# Reading the interface of a minibinder against a DUF1697 protein

The starting design is a 70-residue minibinder that rests two helices and a strand edge against its target, a DUF1697 domain-containing protein from Flavobacteriaceae.

Target sequence: MQAHIAFLRGINVAGKKKFPKAEQVATLNKLGFKKPKVYLHTGNWIFDTSEKDVASKISEAITKKYGWDVPVLVKTASEIETIVQNCPFSEEKKIKSYFTLLHQPPQQELIKAIDPKAYPNEEFHITPYCVYFYSETGYGRTKCNNNFFETKLKVSATTRNYKTMMKVLELTT

Starting binder: MTEEERIEERYDKISEVLGKEFPDASADELDQASIAIAFQAVDDPGPVVFQINGKIYVISENYELSEELQ

Backbone model:
């Protein structure tokens, strides 16, 4: 039985895919996951399980009950903790940084094709599991958002800020 | 209100505004913009800058939207 963190995309946005936190918890309970907790209504789930294929089980349960195609990323809490600990930024930048979690490792040639020098106000470091991202001018102005890395790296990705990463880890304890 | 509740309230108001102004934006684009704006607005009240479809926009404290080049 290990603590897991699931990140969902595209729920409760602009009045669509209305998925109240109580229903999110009920979905986790129906799947048999233990000690379910939900941070924000935007799809940050914390739970214990020994099951495999957790992301597929969550997405299939959502499709079956609601008819939605909701992308789901699942990591163990240990994997999320390691990702956060491996952030290469100074503490000052780290607390303002973003974590673009890659659903699959991208091909190395696609990583090499991204030229960081083309983005002088941005700092990013690409690993097989996460793009660590910091912007001097703020995330709202950046072109290097989740869609940018998905397009360039040709893998699905889910971005969360530092506060959310730390909060979901806190909730595992 | 807790910080979590403040973020959720801001997110809902922002995503409703953006959904009406950008009806062709994907749910993922709206979500990412709305969450970034909601966290920034709670941390530093005031106008918030964000990007949709490669254009920069500003949303005021009163949820009034303008394009930066205006």

Binder helix 1 runs along the target loops carrying Val13, Ala14, Leu40 and His41. Helix 2 stretches from target Arg9 to Lys163, and the binder's strands meet the target around Gly140 and Arg141. All structures and binding effects here are predicted by computation, not measured. Each trial edits the best design so far, called the current lead.

## The strand edge and the start of helix 1

Trial 1 is Gln51Leu, and the predicted effect is neutral. On binder strand 1, leucine keeps the backbone hydrogen bond to target Gly140 and trades a bond to the Thr142 backbone for packing against target Arg141 and Lys143. The exchange seems even, and the starting design remains the current lead.

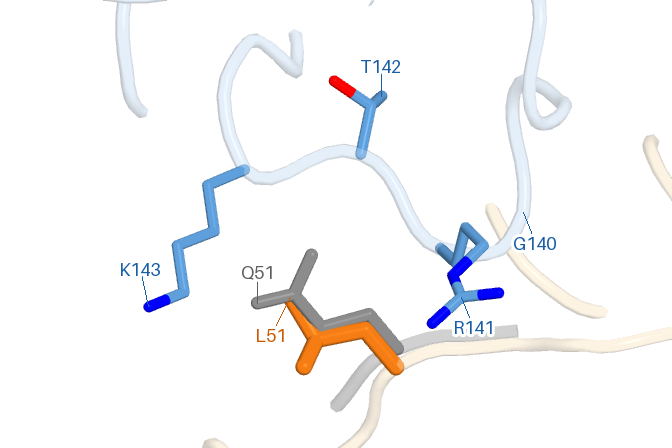
Gln51Leu beside target Gly140 to Lys143, with the old side chain gray, the new one orange and target residues blue. In every panel, a dashed line is a polar contact in that particular model; the text counts only contacts that most of the models share.

Trial 2, Glu8Lys, has a strongly negative predicted effect. In helix 1, the glutamate forms a salt bridge with target Lys21, lies against Leu40 and His41, and hydrogen-bonds to the His41 backbone. The variant cannot be placed reliably, so repulsion between the new lysine and target Lys21 is only an inference.

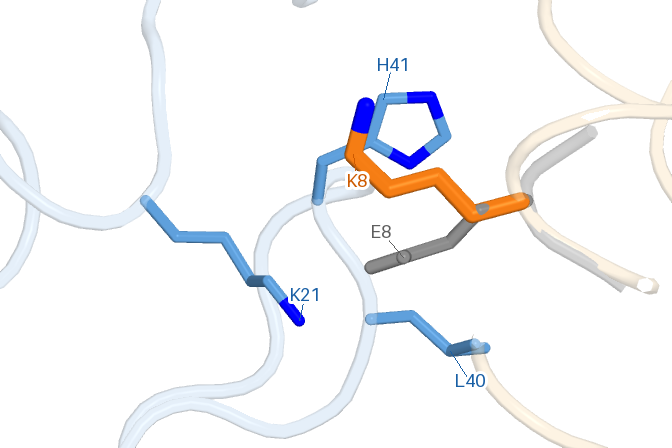
Glu8Lys overlaid on the earlier pose, near target Lys21, Leu40 and His41.

Gln51Pro, in trial 3, leaves the prediction about where it was. Proline has no backbone NH to donate, and it touches target Gly140 without either of glutamine's hydrogen bonds. Those bonds may be dispensable, or a new one from binder Gln32 to target Tyr139 may compensate.

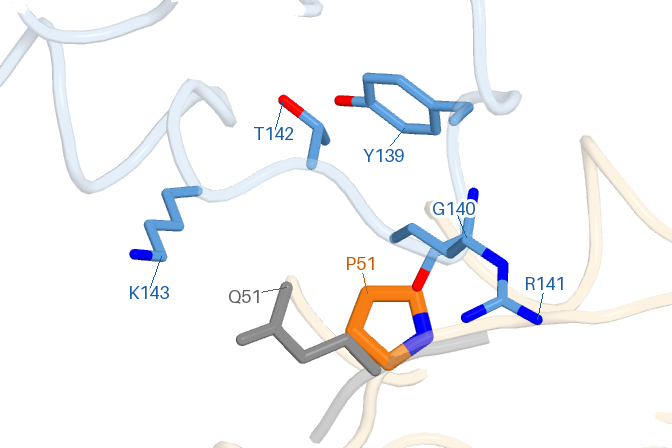
Gln51Pro alongside target Tyr139 to Lys143.

Trial 4 combines Glu4Ile and Glu68Ile, with no appreciable predicted effect. Binder position 4 gives up its salt bridge to target Lys21 and its contacts with Leu40, retaining Tyr39. Binder loop position 68 loses its salt bridge to target Arg141. Neither charge pair looks essential, but the edits are not kept.

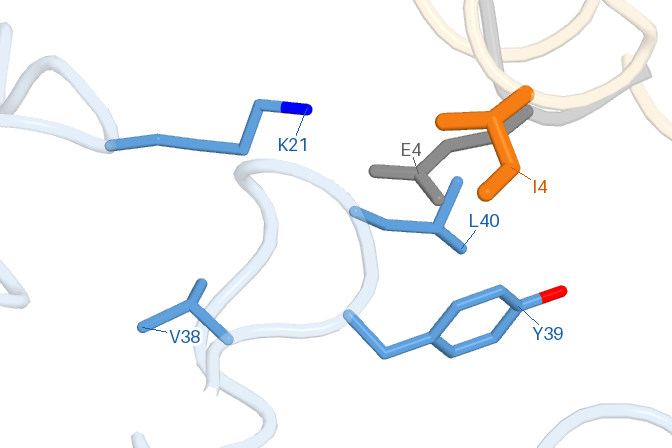
Glu4Ile with target Lys21, Tyr39 and Leu40.

## Both helices along the target loops

For Asp31Thr in trial 5, the predicted effect is neutral. The helix 2 aspartate rests against target Val13, whereas threonine only grazes Gly10 and Val13. Binder Tyr11 meanwhile exchanges target Val13 for Asn12. The negative charge appears unnecessary in this design.

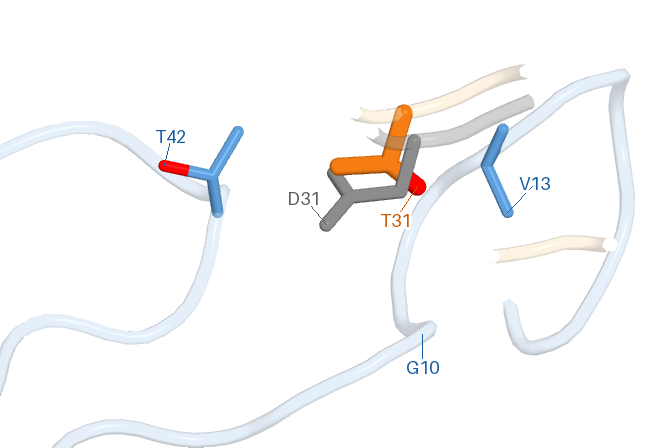
Asp31Thr near target Gly10, Val13 and Thr42.

Trial 6 pairs Gly19Tyr with Asp31Val, and the predicted effect is sharply negative. Beforehand, binder Gly19 skims target Ala14 and binder Asp31 touches target Val13; afterwards, no dependable pose emerges. Tyrosine could crowd the loop, or valine could suit helix 2 poorly, but the edits cannot be separated.

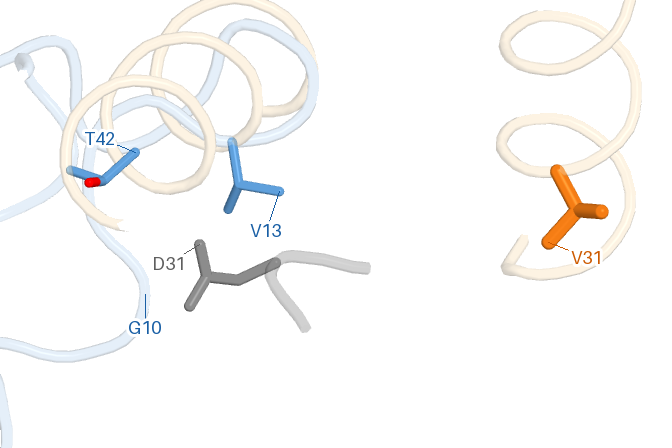
Asp31Val superimposed on the earlier pose, with target Gly10, Val13 and Thr42.

Glu16Tyr makes little predicted difference in trial 7. The helix 1 glutamate contacts target Ala14 and hydrogen-bonds to the Gly15 backbone, while tyrosine hardly reaches Ala14. That hydrogen bond probably contributes little.

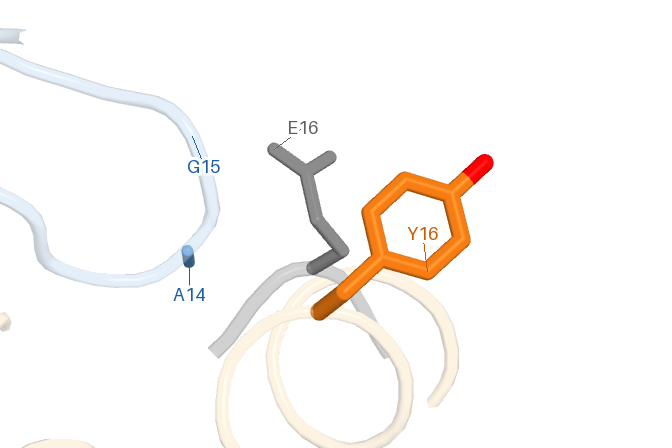
Glu16Tyr next to target Ala14 and Gly15.

Trial 8 introduces Glu8Pro, with a large negative predicted effect. Proline still touches target Leu40 and His41, but the Lys21 salt bridge and the His41 backbone bond disappear. Binder Glu3 and Glu4 lose contacts too. Both the missing carboxylate and proline's tendency to distort helices are plausible causes.

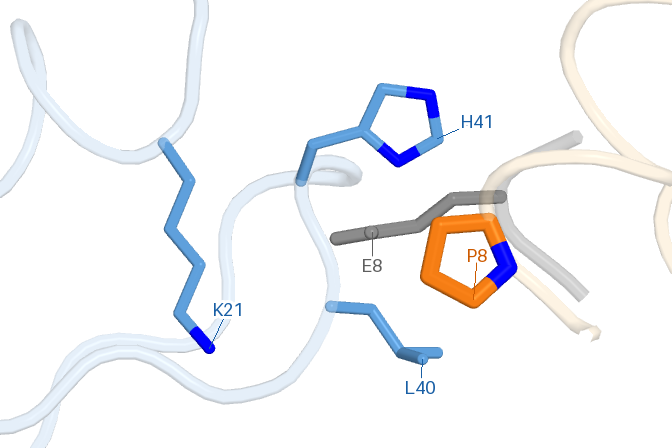
Glu8Pro facing target Lys21, Leu40 and His41.

With Gly19Met in trial 9, the prediction is essentially unchanged. Methionine reaches from helix 1 to target Ala14 and Lys16, where glycine offered almost nothing, though binder Ser15 and Asp31 slip off target Val13. There seems to be room for a flexible side chain, without a net reward. The starting design is still the current lead.

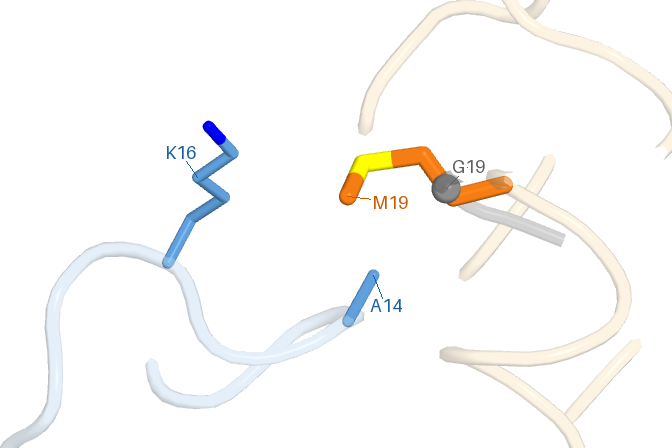
Gly19Met beside target Ala14 and Lys16.

Trial 10 is Asp28Asn, and its predicted effect is positive, making it the current lead. This helix 2 position gives up a salt bridge with target Arg9 for a backbone hydrogen bond to that residue and packing against Pro71. Binder Ala27 now meets target Gly10, and binder Tyr11 engages target Asn12 and the Ile11 backbone. The neutral amide may let the binder settle more closely along this loop than the charge pair allows.

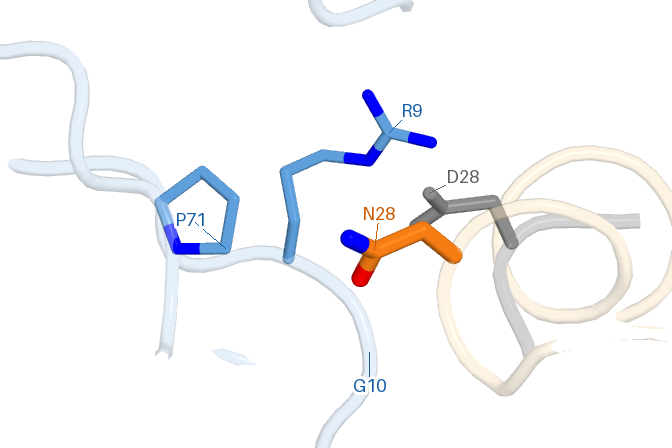
Asp28Asn with target Arg9, Gly10 and Pro71.

The predicted effect of trial 11, Glu8Arg with Tyr11Leu, is negative. Both new side chains contact only target His41. Arginine forfeits the salt bridge to target Lys21, and leucine lacks tyrosine's reach to the target's Ile11 backbone, Asn12, Val13 and Thr42. The binder shifts, and its Asn28 loses the bond to target Arg9. Either edit could be responsible, and both are dropped.

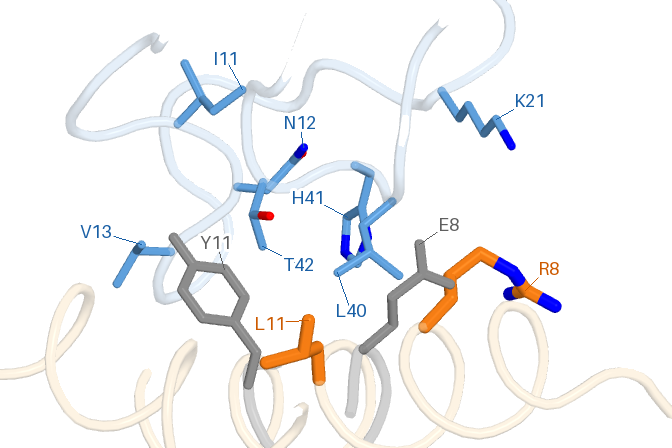
Glu8Arg and Tyr11Leu among target Ile11 to Val13, Lys21 and Leu40 to Thr42.

## Around the target's Arg9, His41 and Arg141

Trial 12 makes Asp31Lys and Gln51Ala together, with a strongly negative predicted effect. In the current lead, binder Asp31 pairs with target Arg9 and bonds to the Gly10 backbone, while binder Gln51 lies along target Gly140, Arg141 and Lys143. The variant has no trustworthy placement. Given position 51's earlier tolerance, lysine facing arginine is the likelier problem, though this trial does not isolate it.

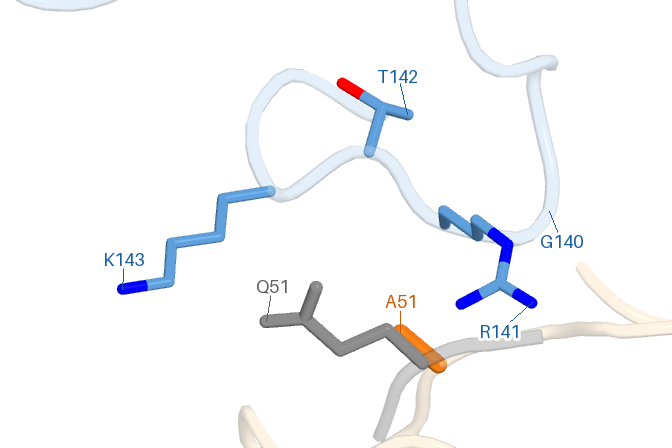
Gln51Ala overlaid on the earlier pose, beside target Gly140 to Lys143.

In trial 13, Glu16Met and Ile56Phe give a positive predicted effect, and both join Asp28Asn in the current lead. Methionine packs against target Ala14, which glutamate only brushed in the preceding lead. On strand 2, phenylalanine contacts target Arg141 as isoleucine did. A nonpolar chain suits alanine's methyl group, and aromatic rings often lie favorably against arginine, so either or both may help.

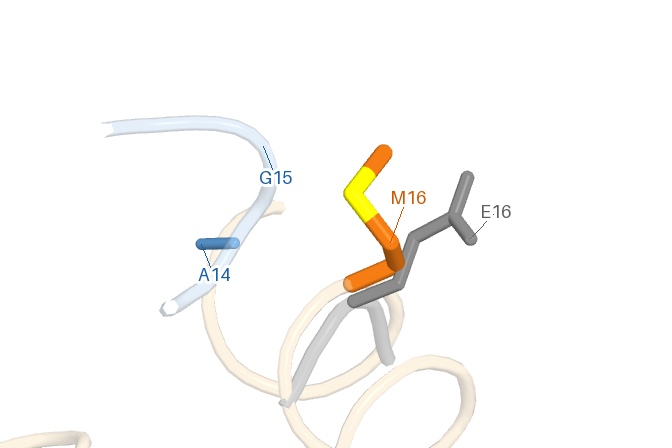
Glu16Met next to target Ala14 and Gly15.

Glu4Asp and Asp12Ser make up trial 14, where the predicted effect is negative by a wide margin. The shorter Asp4 keeps target Leu40 but loses Tyr39. Binder Ser12 still hydrogen-bonds to target His41 without packing against it. Binder Tyr11 and Ala27 also lose the loop contacts that arrived with Asp28Asn. Shortening both side chains may unsettle helix 1, and the pair is not kept.

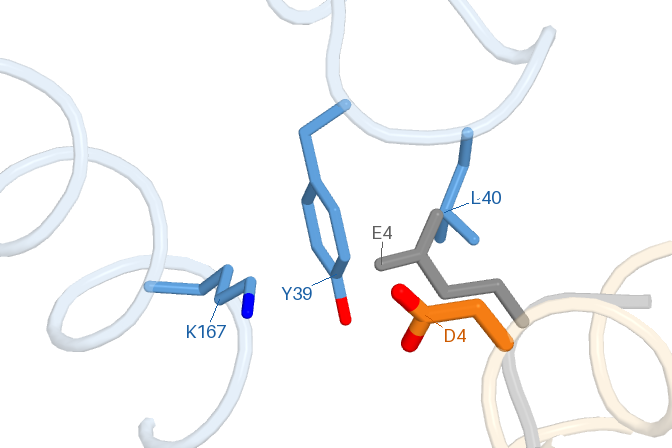
Glu4Asp near target Tyr39, Leu40 and Lys167.

Trial 15, Gln32Glu with Gln51Asn, comes out neutral in the prediction. Binder position 32 trades hydrogen bonds with target Arg9, Arg160 and the Thr159 backbone for bonds with Tyr139 and the Asn146 backbone. Binder Asn51 preserves the hydrogen bonds to target Gly140 and Arg141. One polar arrangement apparently substitutes for another, and the current lead stays.

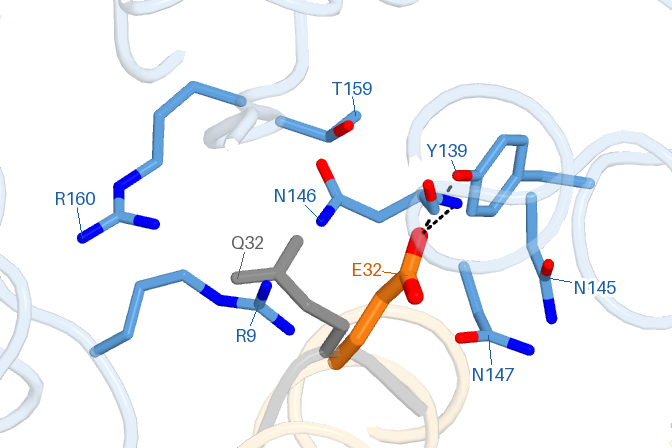
Gln32Glu among target Arg9, Tyr139, Asn146, Thr159 and Arg160.

## The whole interface

The best design carries Glu16Met, Asp28Asn and Ile56Phe, whose combined predicted effect relative to the start is strongly positive.

Final binder: MTEEERIEERYDKISMVLGKEFPDASANELDQASIAIAFQAVDDPGPVVFQINGKFYVISENYELSEELQ

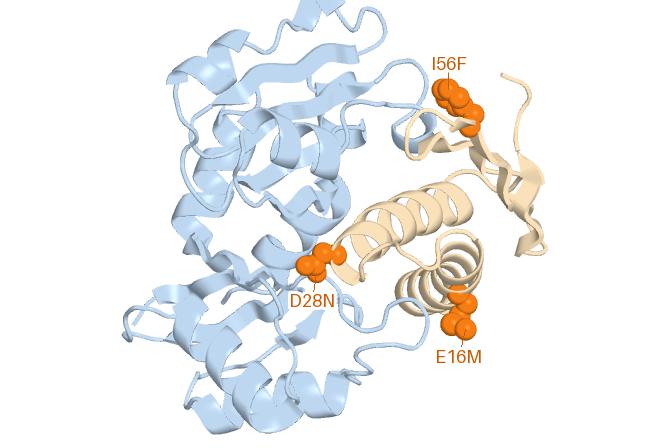
The final complex, with the target pale blue, the binder pale orange and side chains that differ from the start as orange spheres.

On binder helix 1, the predictions favor glutamate at position 8, facing target Lys21 and His41. Every variant replacing it fares worse. Binder Tyr11, reaching between the target loops, and Asp12, against target His41, also look worth keeping, although each is changed only alongside another edit.

On helix 2, they favor neutral asparagine over aspartate at position 28, near target Arg9 and Pro71. With that in place, binder Asp31 supplies the charge partner for target Arg9. Methionine at binder position 16 and phenylalanine at 56 are favored as a pair, offering nonpolar surface to target Ala14 and Arg141. Binder Phe39 contacts target Leu40, Asn161 and Lys163, but its importance is untested, while binder position 51 accepts varied side chains.

The predictions argue against a positive charge or proline at binder position 8. On the evidence of paired edits, they also discourage lysine at 31, tyrosine at 19 combined with valine at 31, and shortening positions 4 and 12 together.